# Substitutions in a nanobody directed at biotin--[acetyl-CoA-carboxylase] ligase

The target is biotin--[acetyl-CoA-carboxylase] ligase from an unclassified *Candidatus* Pelagibacter.

Target sequence, possibly a single domain: MDTLNINYDKINSTNLEAKNILLAHNVKKAVVTAEEQTSGKGRYGNKWISKKGNLYMSLVFQVKSYYHVKLLQFKILKLLKSVISNLLSEKTQIKVKYPNDILIQNRKVSGILVESINCYSKLYAIVGIGININNSPNTSKWKTIHLNKLLKIKVEPKEIEKKIRNKIKI

Starting nanobody, numbered sequentially along the chain: QVQLVEYGGGSVQAGGYLRLSCVASGSTFGVRIMGWYRQAPGKERELVASIFTNGSANYADSVKGRFTISRDNAKNTVYLQMNSLKPEDTAVYYCAAFKLPGALQKYWGQGTQVTVSS

Predicted complex (target, then binder):
């Protein structure tokens, strides 16, 4: 079993829990998901409102250097755009707002938070992924959207999780 | 509120084997990770092996293929089978337990000495 996979009903944040698991149990790869977050975080200390019905996922990878953390960030953004784009009609505008966000019709549908940590004499990346699927609370800074507002055939968070994990091979 | 008691330390010759065990008691709900750390004189405490309740195990590179961690969830017990022991394995071995979610609270045993002579 090469990847540790853990799902919680409710947690403070998947990034924080992924850090705690890495510190307590030195893993090569891990996936941490939650149905709900009580203290979800974005960049610069911003809050990520994390009601049930969406995907909240953190990925843990060992990486060779801080440069590879940045490469992973770009890889994940392109991959997320691809996964989401394949669900949408070809007429629906989707774009990446670098360095962290994916927008549909200029509204935020997904964001990532990439962090790194040295432990066990190795460097790890922790990639937090939020995707609005069944709800999309607006913030004071952003207009938001969720996938199932746009889709005739609704998708579940687990379906999107599986697609992402398969493409990353985690 | 989790108490950990180690058993099975001692002295052996190089090439020998030992089996450590650690029993957890008290408020063990949420103990999802148990493991073994070791500390040799003059060195920092290092992870040897750890194991999740689902049997997922992880090992330090220095012990892979020689040590095996296992757990009995019904007995709240973790084991470390140590084969092909080397003098470099000489250390105090500490049992550790971690509750999830929020594994900020670490529980440690008092440690058991393992000494491997040439």
């Amino acid at each position: 079993m090469d990847t540790l996979n853990i799902n919680y009903d409710k947690i403070n944040s998947t990034n924080l829990e992924a850090k705690n698991i890495l510190l307590a149990h030195n893993v090569k790869k891990a996936v941490v998901t939650a149905e709900e977050q009580t203290s979800g975080k974005g960049r610069y200390g911003n809050k990520w409102i994390s009601k049930k019905g969406n995907l909240y996922m953190s990925l843990v990878f060992q990486v060779k250097s801080y440069y590879h953390v940045k490469l992973l960030q770009f890889k994940i953004l392109k991959l997320l755009k691809s996964v989401i784009s394949n669900l949408l009609s070809e007429k629906t505008q989707i774009k990446v707002k670098y360095p962290n966000d994916i927008l549909i019709q200029n509204r935020k549908v997904s964001g990532i938070l990439v962090e790194s940590i040295n432990c066990y004499s190795k460097l790890y990346a922790i990639v937090g992924i939020g995707i609005n699927i069944n709800n999309s609370p607006n913030t004071s800074k952003w207009k938001t959207i969720h996938l199932n507002k746009l889709l005739k055939i609704k998708v579940e968070p687990k379906e999107i999780e599986k697609k992402i994990r398969n493409k990353i091979k985690i | 509120q989790v108490q950990l008691v180690e058993y099975g330390g001692g002295s052996v010759q190089a090439g020998g084997y030992l089996r450590l065990s650690c029993v957890a008691s008290g408020s063990t709900f949420g103990v999802r990770i148990m493991g073994w750390y070791r500390q040799a004189p003059g060195k920092e405490r290092e992870l040897v092996a750890s194991i999740f309740t689902n049997g997922s195990a992880n090992y330090a590179d220095s012990v892979k293929g020689r040590f095996t961690i296992s757990r009995d969830n019904a007995k709240n017990t973790v084991y470390l089978q140590m084969n092909s022991l080397k003098p470099e394995d000489t250390a105090v071995y500490y049992c550790a337990a971690f509750k999830l979610p929020g594994a900020l609270q670490k529980y440690w045993g008092q440690g058991t000495q393992v000494t491997v002579s040439s």

All structures and binding outcomes below are computational predictions, and none has been tested by experiment.

## A57→P/P101→G

In the binder's CDR2, A57 only grazes target H25, while P101 in CDR3 rests against target Y8 and I11. The predicted interface is likely better than that of the starting nanobody, and this candidate becomes the parent sequence.

P57 still grazes H25. G101 gives up the proline's packing and makes a backbone hydrogen bond to target E17. Glycine has the amide hydrogen that proline lacks, and proline may stiffen CDR2, but their contributions cannot be separated.

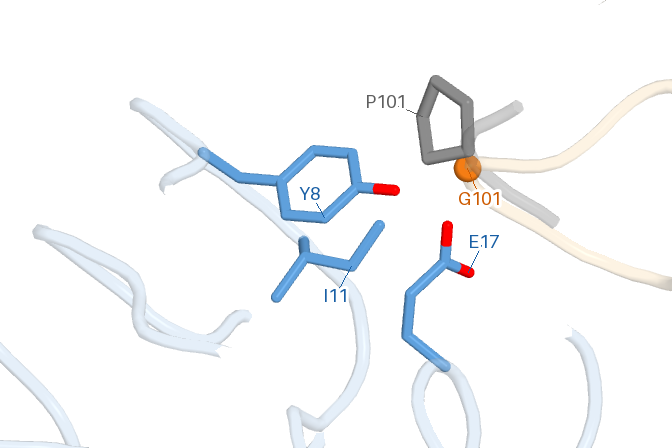
P101→G near target Y8, I11 and E17, with the old side chain gray, the new one orange and target residues blue. Only one of the repeated predictions is pictured each time, with dashes for its possible hydrogen bonds; a bond that most other predictions lack is treated as absent in the text.

## F98→Q

Binder F98, in CDR3, packs against target A24. Against the parent sequence, the variant loses on predicted affinity and is set aside.

Q98 still reaches A24 but gains no hydrogen bond. A polar amide is probably a poorer cover for alanine's methyl group than an aromatic ring.

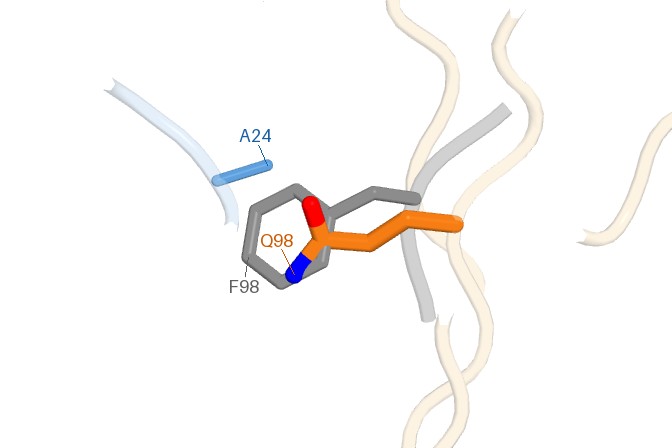
F98→Q beside target A24.

## S50→Q

Binder S50, in CDR2, hydrogen-bonds to target H25. With glutamine here, predicted binding holds about level, and the parent sequence is retained.

Q50 keeps that bond, packs on H25 and adds a bond to the target A24 backbone. Binder N58 also gains contact with H25, and G102 bonds to target E17. The cost of ordering a longer side chain may offset these additions.

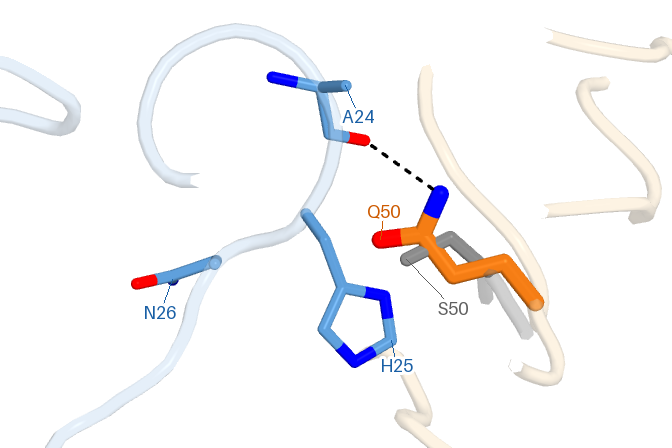
S50→Q with target A24, H25 and N26.

## L100→H

Binder L100, in CDR3, lies against N20 and I21 of a target helix. The modelled interface is likely worse than that of the parent sequence, so leucine stays.

H100 keeps both contacts and hydrogen-bonds to target E17, which also forms a salt bridge with binder R32. However, binder G101 and G102 lose their backbone bonds to E17 and N20. The new polar contacts apparently do not repay this loss of loop anchoring.

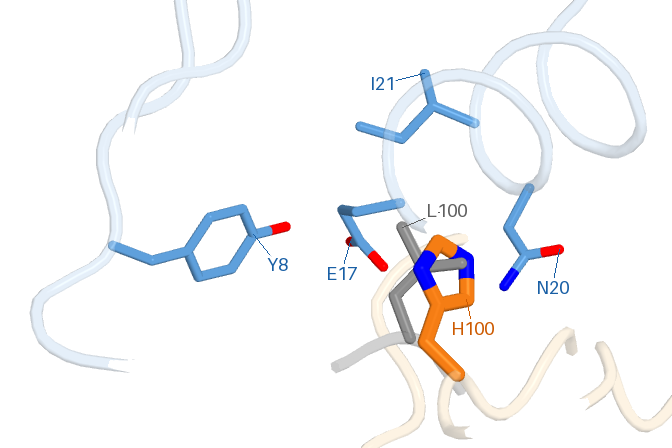
L100→H among target Y8, E17, N20 and I21.

## R32→W/F98→N

Binder R32, in CDR1, packs on target Y8, and F98 covers target A24. The variant falls behind the parent sequence in predicted affinity and is not kept.

The pose shifts. W32 finds no stable partner, while N98 hydrogen-bonds to target N20 and H25. Binder I33 leaves A24, and L100 and G102 lose their contacts with N20. Weaker packing along the helix may be responsible, though neither substitution is isolated.

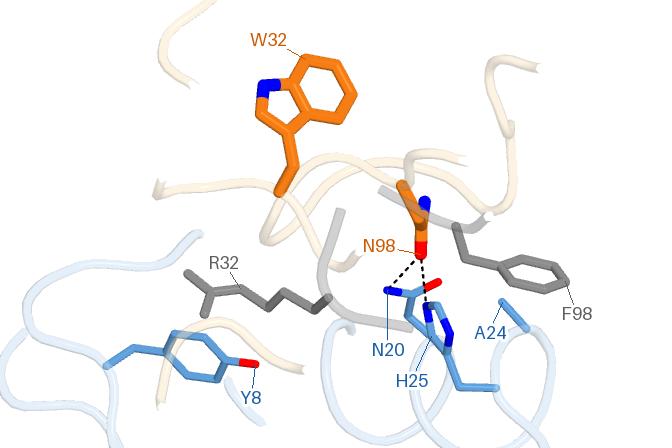
R32→W/F98→N with target Y8, N20, A24 and H25.

## G101→D

Binder G101 bonds through its backbone to target E17. With aspartate here, predicted binding worsens sharply, and glycine is retained.

The variant yields no reliable pose, so its contacts cannot be read. A carboxylate near E17 would plausibly be repelled, and any side chain restricts the backbone conformations open to glycine.

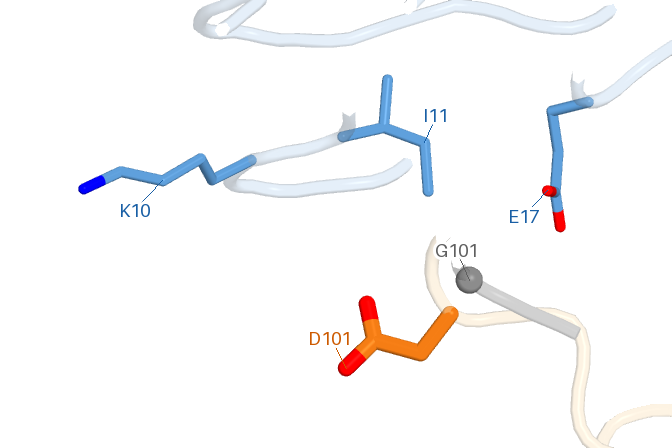
G101→D near target K10, I11 and E17.

## N58→H/G101→I

Binder N58, in CDR2, rests on target N26, and G101 bonds to target E17. The predicted interface is likely far worse than that of the parent sequence, and the candidate is dropped.

Again, no binding mode is modelled with confidence. A β-branched isoleucine could strain the CDR3 loop, but histidine may share the responsibility.

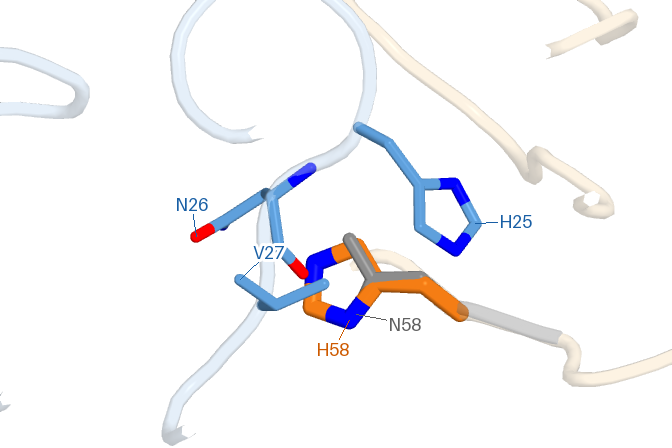
N58→H, laid onto the pose of the parent sequence, with target H25, N26 and V27.

## R32→K/G101→L

Binder R32 contacts target Y8, and the G101 backbone engages target E17. Compared with the parent sequence, the variant loses on predicted affinity and is discarded.

K32 only brushes Y8. L101 preserves the E17 bond and packs on target Y8 and I11, and binder L104 gains target L23, but G102 loses its bond to N20. A side chain can therefore fit at 101, although it may disturb the neighboring backbone. Losing arginine's flat guanidinium group beside Y8 could also explain the result.

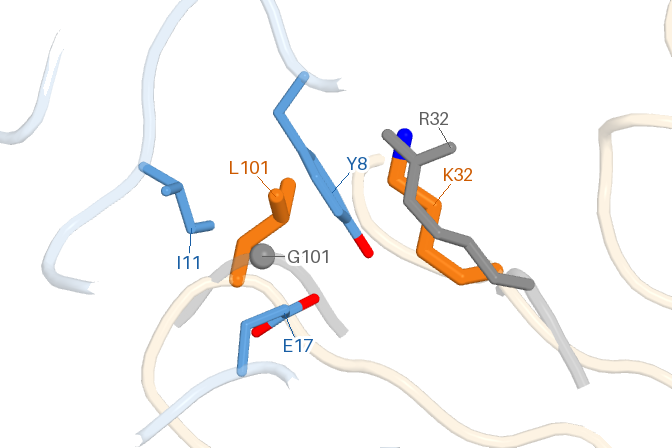
R32→K/G101→L with target Y8, I11 and E17.

## S56→F

Binder S56, in CDR2, makes a backbone hydrogen bond to target H25. With phenylalanine here, predicted binding improves, and the candidate becomes the parent sequence.

F56 keeps the bond and lays its ring against target M1, D2, T3, L4 and V27. Binder N58 also gains a bond to the H25 backbone. The gain probably comes from burying N-terminal target surface that serine is too small to cover.

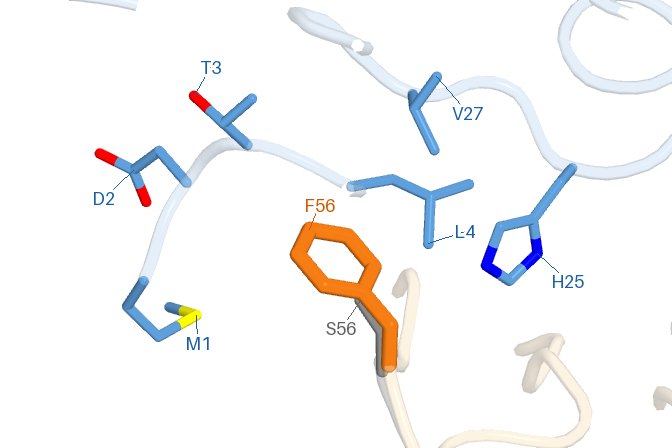
S56→F with target M1, D2, T3, L4, H25 and V27.

## L100→D/L104→Y

In the binder's CDR3, L100 packs on target E17, N20 and I21, and L104 on N20. The modelled interface is likely much worse than that of the parent sequence, and both leucines stay.

D100 barely reaches target I11, and Y104 has no persistent contact. The damage spreads: binder I33 leaves A24, and both S50 and F56 lose their bonds to H25. Charge repulsion from E17 and a poor fit for the bulky tyrosine are both plausible causes.

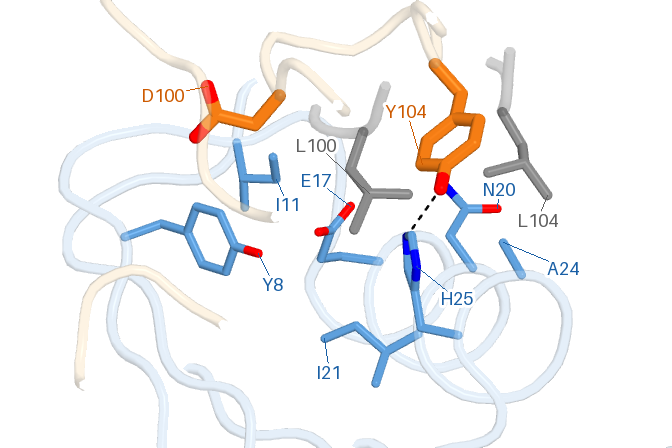
L100→D/L104→Y with target Y8, I11, E17, N20, I21, A24 and H25.

## F56→A/P57→A

Binder F56 covers the target's N-terminus and V27 and bonds to H25, which P57 touches lightly. Against the parent sequence, the variant gives up predicted affinity and is not carried forward.

A56 merely skims target L4 and H25, while A57 remains as marginal as the proline. Loss of the ring is the likelier cause, consistent with S56→F, though greater loop flexibility may contribute.

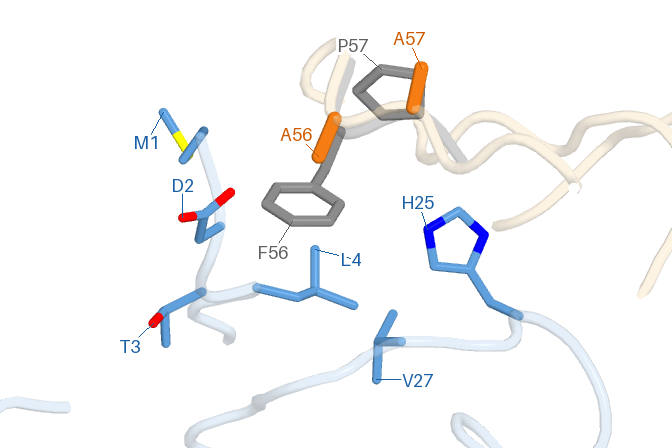
F56→A/P57→A with target M1, D2, T3, L4, H25 and V27.

## N58→H

Binder N58 now hydrogen-bonds to the backbones of target H25 and N26. With histidine here, predicted binding worsens, so asparagine is kept.

H58 packs on N26 and retains that bond, but loses the one to H25. The compact amide seems to fit this stretch of backbone better. The drop is smaller than for N58→H/G101→I, which suggests that isoleucine added to that loss, although the parent sequences differ.

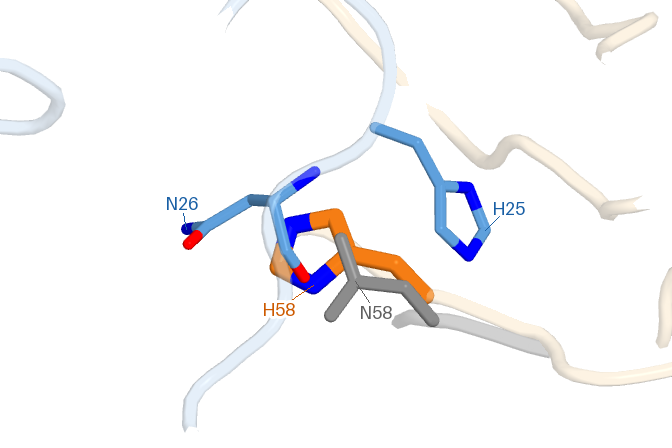
N58→H beside target H25 and N26.

## T53→D/Q105→E

Neither binder T53, in CDR2, nor Q105, in CDR3, has a lasting target contact. The predicted interface is likely better than that of the parent sequence, which this candidate replaces.

Neither acidic residue engages the target. Elsewhere, binder R32 gains packing on target I6 and a hydrogen bond to Y8, G102 switches its bond from N20 to N12, and N58 loses its bond to H25. Direct contacts do not explain the gain, which may reflect loop positioning or longer-range electrostatics.

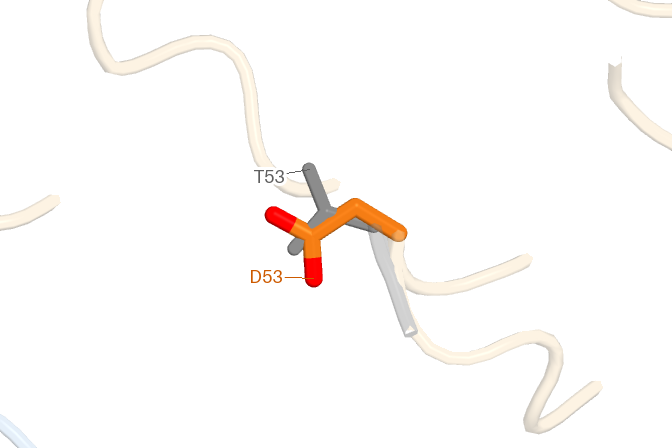
T53→D, with no target residue close enough to be drawn.

## I33→V/N54→L

Binder I33, in CDR1, packs on target A24 and H25, while N54, in CDR2, bonds to the target N5 backbone. The variant beats the parent sequence on predicted affinity and takes its place.

V33 keeps both contacts with a smaller side chain, and L54 trades the hydrogen bond for packing on target L4. Binder G102 returns from N12 to N20, while F56 loses its packing on V27 and N58 on N26. Added nonpolar cover for L4 is a reasonable explanation, but valine may also contribute.

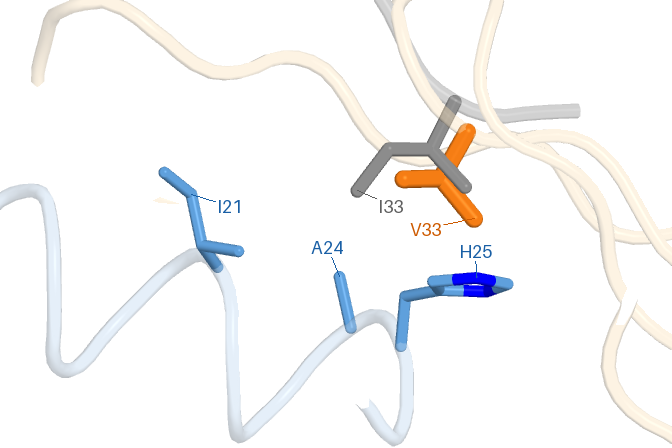
I33→V with target I21, A24 and H25.

## R32→T/L104→T

Binder R32 packs on target I6, and L104 on target N20 and L23. With threonine at both positions, predicted binding worsens greatly, and the parent sequence stands.

T32 has no steady partner, T104 exchanges its packing for a hydrogen bond to N20, and binder L54 loses target L4. New contacts elsewhere, including binder L47 with target Y120, do not compensate. Both threonines are probably too short to replace the lost packing.

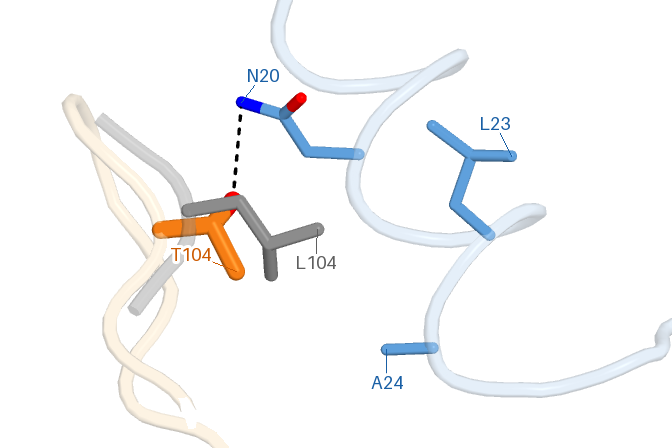
L104→T with target N20, L23 and A24.

## Final design and target preferences

The best design carries I33→V/T53→D/N54→L/S56→F/A57→P/P101→G/Q105→E. It has a confidently modelled interface and is predicted to bind far better than the starting nanobody.

Final sequence: QVQLVEYGGGSVQAGGYLRLSCVASGSTFGVRVMGWYRQAPGKERELVASIFDLGFPNYADSVKGRFTISRDNAKNTVYLQMNSLKPEDTAVYYCAAFKLGGALEKYWGQGTQVTVSS

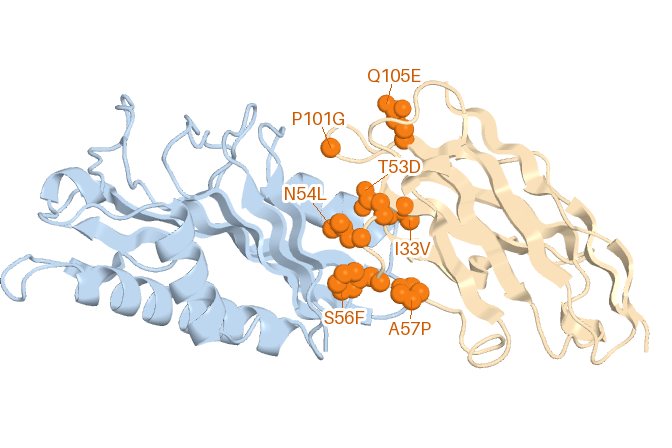
The final complex, with the target pale blue, the binder pale orange and side chains that differ from the start as orange spheres.

The predictions favor broad, largely nonpolar coverage of the target's N-terminal residues and the helix running from E17 to A24. Binder F52, never varied, spans target L4, I6, I21 and H25. An aromatic ring at binder position 56 extends this patch over D2 to L4 and is the best-isolated gain. L54 and the long R32 flank it, on L4 and I6. Along the helix, the predictions favor hydrophobic binder residues: V33 and F98 over A24, L100 against N20 and I21, and L104 against N20 and L23.

The favored polar contacts are compact. Binder G101 and G102 offer their backbones to target E17 and N20, while S50 and the F56 backbone bond to H25. Glutamine does about as well as serine at 50, and asparagine is preferred to histidine at 58.

The predictions argue against acidic residues at binder positions 100 and 101 near target E17, and against replacing G101, R32 or L104, although much of this evidence comes from paired substitutions. Above all, extra hydrogen bonds do not raise predicted affinity when they come at the expense of packing on the helix or the CDR3 backbone's hold on it.